# Side-chain swaps in a nanobody against a DUF835 protein

The target was the DUF835 domain-containing protein of *Candidatus* Methanomassiliicoccus intestinalis.

Target sequence: MIITCDRQVYLFEEEKAYNTNHLIRNELKNGRRILYISKMPIGVLKEQFDKDNNLIDLRSLSPRPESNCISPMNVDALMHTIQKFIEDGSDGIIVINGIEIMEKWMSFSKIKSTIEYVKKLALENGYSVIITQNPLVINSHRLLMLEDIADEVISKKSKD

Starting nanobody, numbered sequentially rather than by an antibody scheme: QVQLVETGGGLVQTGGSLRLSCKASGRTSDVFSLGWFRQAPGKERDFVAKIHLIKGSTTYADSVKGRFTISRDNASNMVYLLMNNLKPEDTAVYYCAAWVYEPGGRGRLTYKIYWGQGTQVTVSS

Computed backbone of the complex, before any changes:
């Protein structure tokens, strides 16, 4: 309940997106619109969520030219997808998983400025952002930069 | 607190239509969406539709999209659910719902959903 506030950026530090996906399933039950952008293959994402649910838009960050894929090198396509999601509604949650794969194609400075712009765009329009990040696959300096962008950091290590 | 009162339920034949109404009153200043849930016997309450009070955008569950239309009257704080092409599986108690911003921890906003008393819709075969 506490994590459903509009106009916030959350960073979930988790090896698998289990806590994020549990929250998202609850938000779907409450009628919230979701844009879910993930490094995971689209087939895996569809098995985790009802693919026929029109409240959730699943997009895969993949260099492959497949349906519902966004190239991780193509910041403009990513931003267009987010902007359209915001324009098509009045509230919702944007989930981003797999920021580290974009590092194969662009500097982390550009990734950071892109995420900062996503934050600005979403929060100005009444949307929340969840970044789910495996802390073991991103270097600690880059993780700290993501933590600085986030309004709240949620880590399994803080409990266990 | 926000108060929600539903009207317009009843008995209708398969393929028929009904229009539900809901009046929101009391504390309405933090309500950002109005909408509808439904609960069939022995089942959990399910989302049906909502409308955002500022931008007017609408959201529908897949099971009702294309058959149901949500609308509102800003002047009267009324929200409506026009239900066309009704099916026996639409039989349920329909609840008006309000999504309300509330203070969260550390000065952040959260939301809570408030419910009306419900109105019975029965679709006969």
């Amino acid at each position: 309940m506490i994590i459903t506030c509009d106009r916030q950026v959350y960073l979930f530090e988790e090896e698998k997106a289990y806590n994020t996906n549990h929250l998202i399933r609850n938000e779907l039950k409450n009628g919230r619109r979701i844009l879910y952008i993930s490094k995971m293959p689209i087939g895996v994402l569809k098995e985790q969520f009802d693919k026929d649910n029109n409240l959730i838009d699943l997009r895969s960050l993949s260099p492959r030219p497949e349906s519902n894929c966004i190239s991780p090198m193509n910041v403009d396509a990513l931003m267009h997808t987010i902007q359209k999601f915001i324009e098509d509604g009045s509230d919702g949650i944007i989930v981003i998983n797999g920021i580290e794969i974009m590092e194969k194609w662009m500097s982390f400075s550009k990734i950071k400025s892109t995420i900062e712009y996503v934050k600005k765009l979403a929060l100005e329009n009444g949307y929340s952002v969840i970044i789910t990040q495996n802390p073991l696959v991103i270097n600690s300096h880059r993780l700290l930069m993501l933590e600085d962008i986030a309004d709240e950091v949620i880590s399994k290590k803080s409990k266990d | 607190q926000v108060q929600l009162v539903e009207t317009g339920g009843g008995l209708v034949q398969t393929g028929g239509s009904l229009r539900l109404s809901c009046k929101a009153s009391g504390r309405t200043s933090d309500v950002f969406s109005l909408g509808w849930f439904r609960q069939a016997p022995g089942k959990e309450r399910d989302f049906v539709a909502k409308i955002h009070l500022i931008k007017g955008s609408t959201t529908y569950a897949d099971s009702v999209k294309g058959r149901f239309t949500i609308s509102r009257d800003n002047a009267s704080n009324m929200v409506y659910l026009l239900m066309n092409n009704l099916k026996p599986e639409d039989t349920a108690v329909y609840y008006c719902a309000a999504w309300v911003y509330e203070p969260g921890g550390r000065g952040r906003l959260t939301y809570k959903i408030y419910w009306g008393q419900g109105t019975q819709v029965t679709v006969s075969s």

All structures and binding effects described here came from computation, not from experiment.

## Y101R+L109T+Y111Q

Applied to the starting nanobody, Y101R+L109T+Y111Q yielded a looser predicted binder. In CDR3, Y101 had hydrogen-bonded to target D6, while Y111 had bonded to target E27 and N30 and rested against R32. L109 had only grazed the surface. The mutant could not be placed reliably, perhaps because two contacting rings were lost together, and the starting nanobody remained the working design.

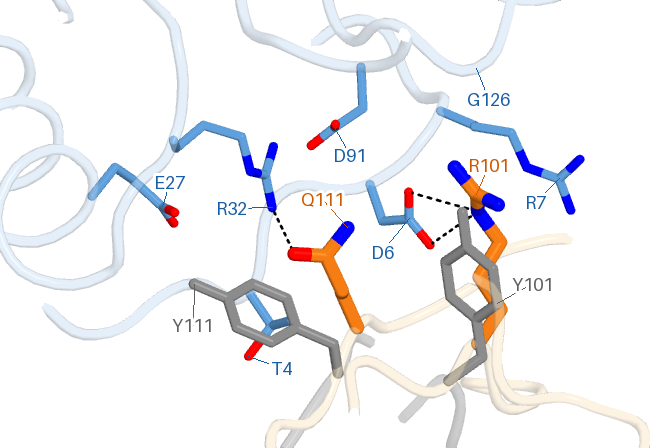
Y111Q and Y101R near target D6, E27 and R32, with old side chains gray, new ones orange and target residues blue. Dashes in these pictures mark polar contacts in a single prediction; the text goes by what most predictions agree on, which may be fewer bonds.

## K50L+T59Q+Y111E

Upon K50L+T59Q+Y111E, the complex was predicted to form less readily. In CDR2, K50 had formed a salt bridge with target D91, and T59 had lain against target R33 and L55. Leucine could not keep that bridge, and glutamate at 111 was probably unwelcome beside target E27. The mutant docked differently, around target C69 to V75, and was dropped.

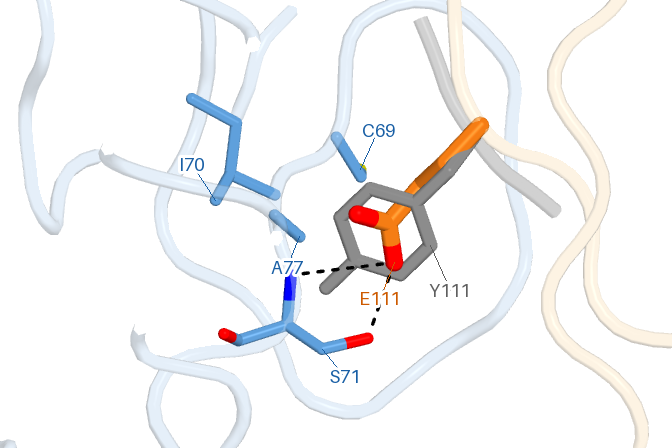
Y111E beside target C69, I70 and S71, with the old binder laid onto the new pose.

## K55R+R106Q+R108D

K55R+R106Q+R108D left the nanobody a far weaker predicted binder, with no dependable placement. K55 in CDR2 had bonded to the backbone of target G89. In CDR3, R106 had lacked a steady partner, but R108 had formed a salt bridge with target E152. Reversing that charge plausibly introduced repulsion, although the swap was not isolated.

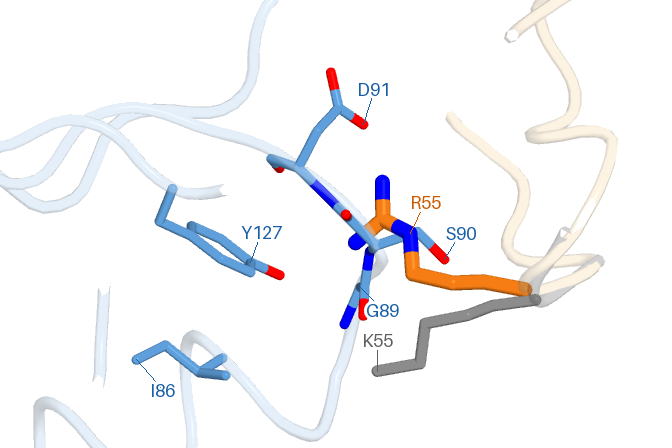
K55R near target G89 and S90, with the mutant laid onto the earlier pose.

## R106W+L109Y+I113T

The set R106W+L109Y+I113T underperformed the working design by a wide predicted margin. It put bulky rings at two CDR3 positions with little or no target contact and shortened I113, which had leaned on target N30. No credible complex emerged to distinguish crowding from lost packing.

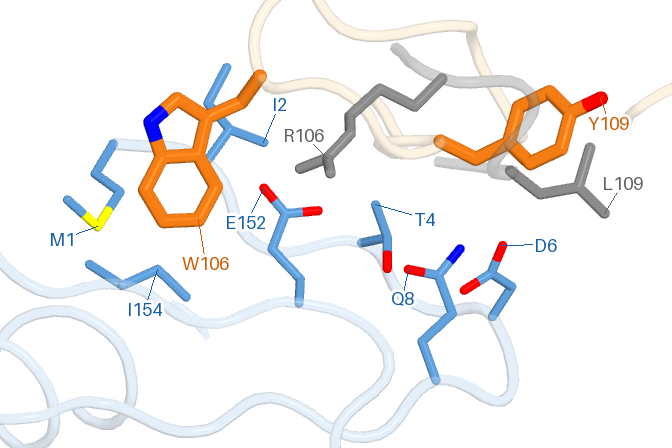
L109Y and R106W near target D6, Q8 and E152.

## R106P

With R106P, predicted binding moved upward. Neither arginine nor proline held a lasting contact with the target, so contacts did not explain the gain. Proline restricts the backbone and may have steadied a useful CDR3 conformation. This mutant became the working design.

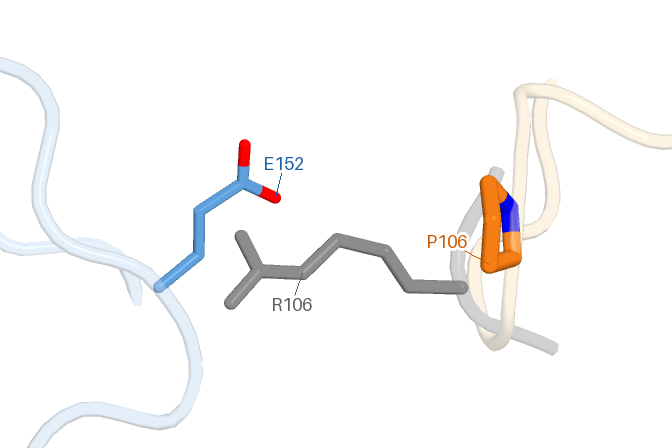
R106P with target E152.

## S57T+G107R

S57T+G107R, applied to the new working design, yielded a much looser predicted binder. Threonine preserved the CDR2 hydrogen bond to target S90, and R107 added one to the backbone of target D151, but binder Y111 stopped packing against target E27. G107 had merely brushed target Q8, so its value may have been the backbone freedom it gave CDR3.

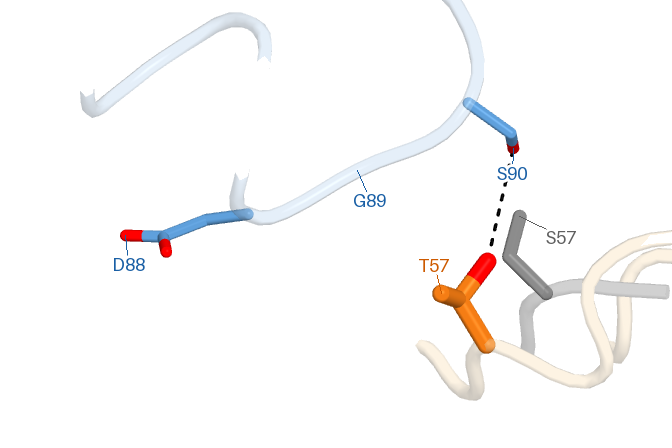
S57T beside target D88, G89 and S90.

## D30N

Upon D30N, the complex was expected to form less readily. This CDR1 swap removed a negative charge while keeping nearly the same shape. Neither side chain engaged the target consistently, leaving the loss unexplained by contacts.

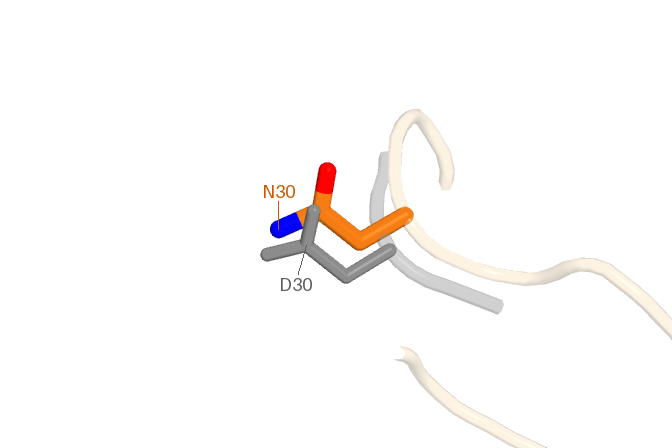
D30N, with no target residue near enough to draw.

## W99Y+Y101W+T110S

W99Y+Y101W+T110S made the nanobody a far stronger predicted binder. Y99 kept the bond that tryptophan had made to the backbone of target N30 and added packing against R32. Y101 had no steady partner in the working design, whereas W101 lay against target C5 and R7. T110 had touched target I3, whereas S110 hydrogen-bonded to target Y10 through both backbone and side chain.

The pose shifted, bringing binder L109 onto target Y10, binder F32 onto target D91, and the G107 backbone into a bond with target E152. Together these gains apparently outweighed the losses, which included the salt bridge from binder R108 to target E152. All three swaps were carried forward.

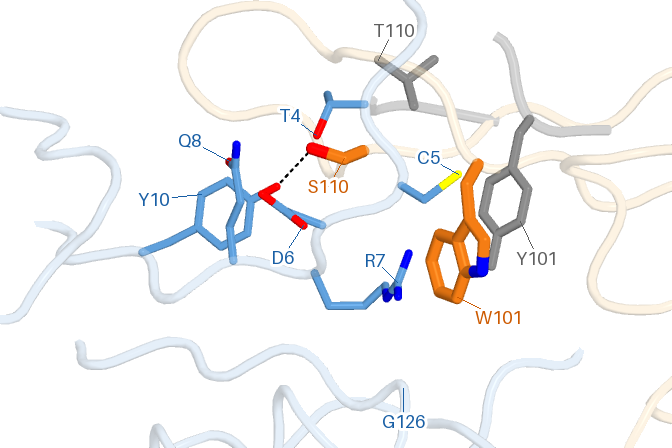
T110S and Y101W near target C5, R7 and Y10.

## S57E

S57E roughly matched the working design in predicted binding. Glutamate retained the hydrogen bond to target S90, packed along G89 and S90, and formed a salt bridge with target R33. Meanwhile, binder K50 gave up its bridge to target D91 and settled against G31. One ion pair may simply have offset the other, and the swap was not adopted here.

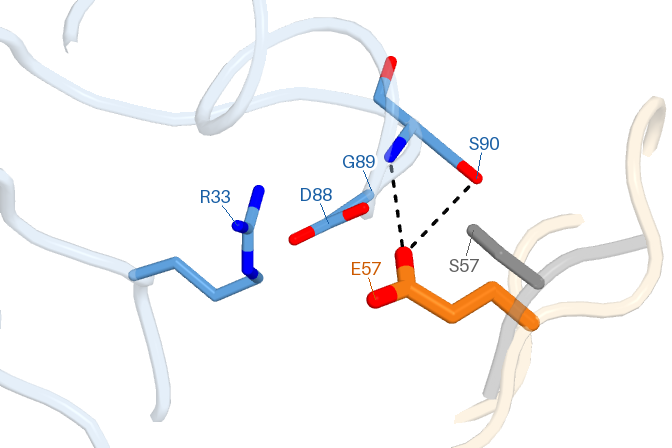
S57E beside target R33, G89 and S90.

## I54T+V100T+Y111R

With I54T+V100T+Y111R, predicted binding fell steeply, and the docking became uncertain. Neither I54 in CDR2 nor V100 in CDR3 had held the target steadily. Y111R was the likeliest cause, since it replaced a well-connected ring with a positive charge near target R32, but the two threonines could also have disturbed their loops.

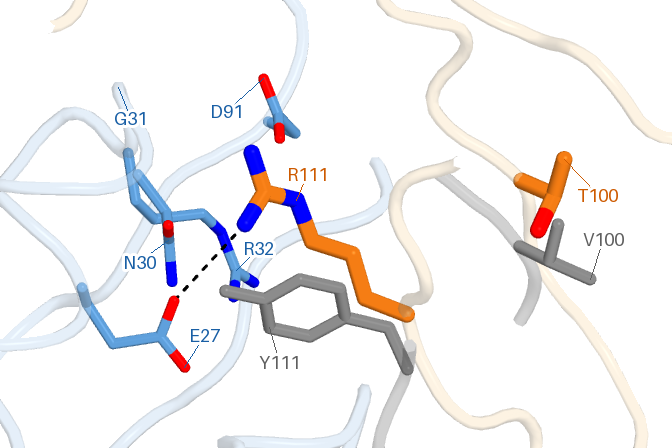
Y111R and V100T near target E27, N30 and R32.

## H52Y+Y99W

H52Y+Y99W yielded a much looser binder in the predictions. Either ring at CDR2 position 52 rested on target S90. Restoring W99 kept the bond to the target N30 backbone but forfeited packing against R32. The pose moved, and binder S110 lost a hydrogen bond to target Y10. This suggested that the smaller tyrosine fitted position 99 better, though H52Y may have shared the blame.

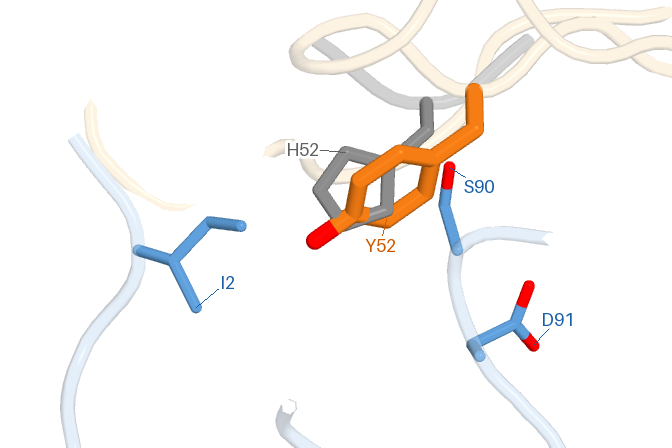
H52Y beside target S90 and D91.

## Y99A+E102Y+L109Q

Upon Y99A+E102Y+L109Q, the complex was computed to form far less readily, and no trustworthy pose was found. E102 had made no regular contact, but L109 had nestled among target Y10, L23, E27 and I93. Polar glutamine probably suited that largely hydrophobic patch poorly, while alanine at 99 lacked the ring and hydroxyl to reach target R32 and N30.

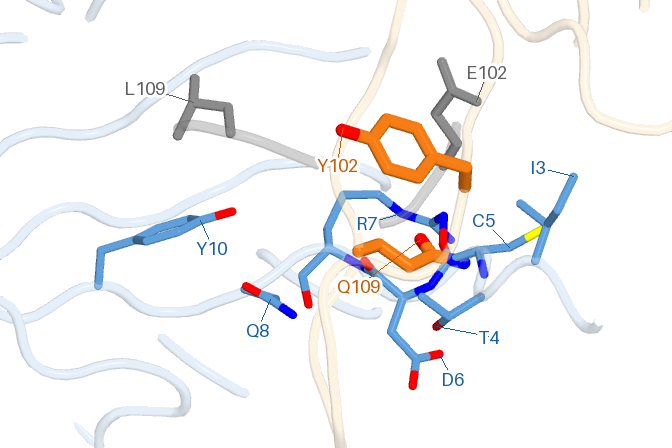
L109Q and E102Y near target C5, Q8 and Y10, with the mutant laid onto the earlier pose.

## S57E+S110P

S57E+S110P left the nanobody a stronger predicted binder. E57 again bridged to target R33 as binder K50 released target D91. P110 exchanged serine's hydrogen bonds for packing against target C5 and Y10, and the G107 backbone lost its bond to target E152. Because S57E alone had been about neutral, the gain likely came from proline, by itself or together with E57. Its ring may have supplied both nonpolar contact and loop rigidity. Both swaps entered the working design.

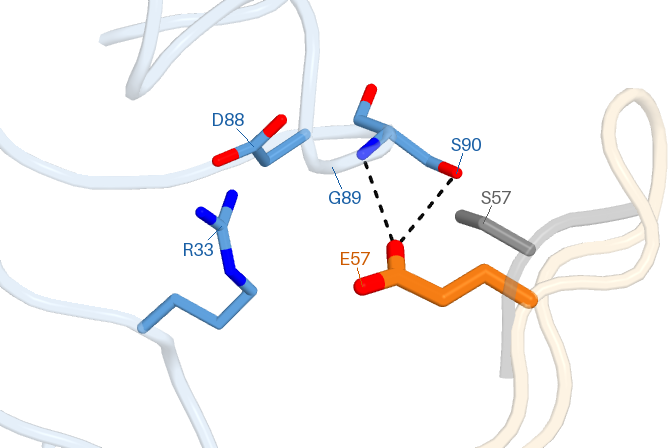
S57E with target R33, D88, G89 and S90.

## R108M+I113Y

The pair R108M+I113Y fell far short of the working design in predicted binding. The R108 backbone had bonded to target Y10, which M108 only skimmed. Y113 kept isoleucine's contact with target N30 and also reached E27 and R32, but binder L109 lost its packing against E27 and binder Y111 its bond to N30. The larger ring may have displaced its neighbours. The bridge from E57 to target R33 also disappeared.

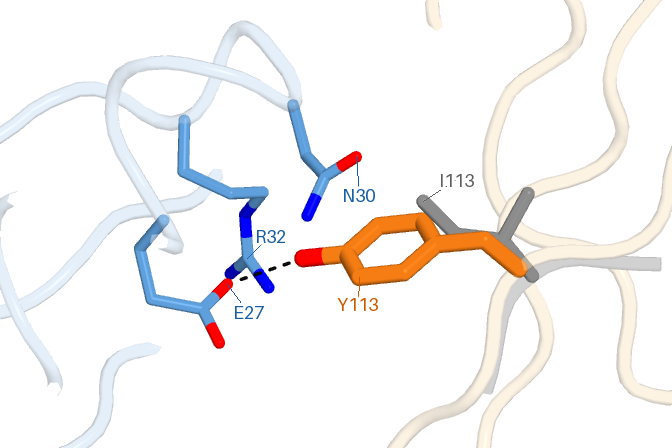
I113Y beside target E27, N30 and R32.

## R108S

R108S sent predicted binding sharply downward. Serine retained the backbone bond to target Y10, so the local contact did not account for the loss. Farther away, binder F32 left target D91 and E57 lost its bridge to target R33, although K50 regained its own to D91. Arginine may have supported the overall fit through its charge or its influence on the loop.

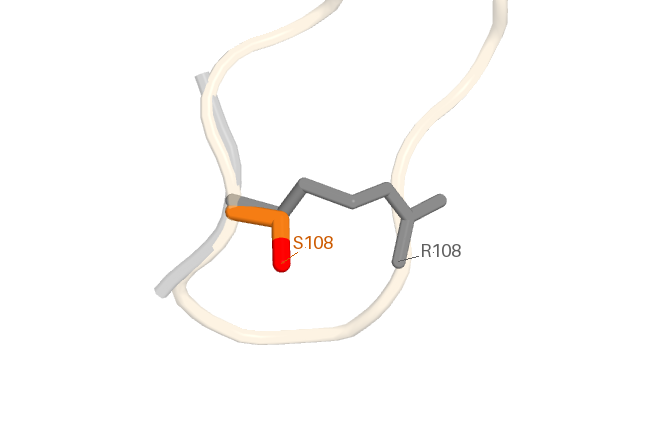
R108S, with no target residue within drawing distance.

## W101Y+Y111R

W101Y+Y111R yielded a far looser predicted binder. W101 had by now rested on target G126, whereas Y101 touched target I3. R111 lost tyrosine's hydrogen bonds to target E27 and N30 and placed its positive charge close to target R32. Lost bonds and repulsion offered a plausible explanation, though the smaller ring at 101 could have contributed.

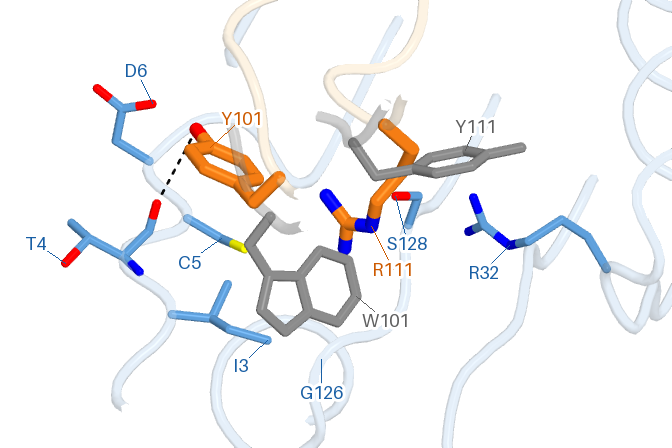
Y111R and W101Y near target I3, R32 and G126.

## The resulting design: S57E+W99Y+Y101W+R106P+T110P

The best design overall carried these five swaps and was predicted to bind far better than the starting nanobody.

Final sequence: QVQLVETGGGLVQTGGSLRLSCKASGRTSDVFSLGWFRQAPGKERDFVAKIHLIKGETTYADSVKGRFTISRDNASNMVYLLMNNLKPEDTAVYYCAAYVWEPGGPGRLPYKIYWGQGTQVTVSS

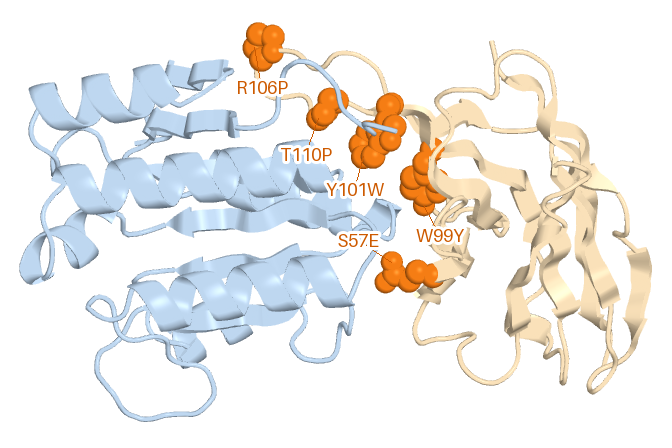
The whole final complex, with the target pale blue, the binder pale orange and side chains that differ from the start as orange spheres.

## What the target wanted from a binder

The predictions favored a CDR3 that engaged two surfaces. At target E27, N30 and R32, binder Y99 and Y111 combined ring packing with hydrogen bonds, supported by aliphatic I113. Around target Y10, nonpolar L109 and P110 supplied packing and R108 a backbone bond, while the large W101 ring met target G126. Arginine was strongly preferred to serine at 108, and P106 and D30 were favored despite lacking steady contacts.

In CDR2, H52, K55 and E57 gathered around target S90, with acidic E57 also reaching R33, although that swap brought no clear gain alone. The framework added aromatic F37 and F47 against target N30, and acidic E44 and D62 against target K29 and N54, respectively.

The predictions disfavored mutants with a charge or glutamine at 111, a polar residue at 109, an acid at 108, or extra bulk at 107 or 113. Each of these came with other swaps, so they were warnings rather than isolated effects. Added contacts did not guarantee stronger predicted binding, particularly when Y111 lost part of its hold.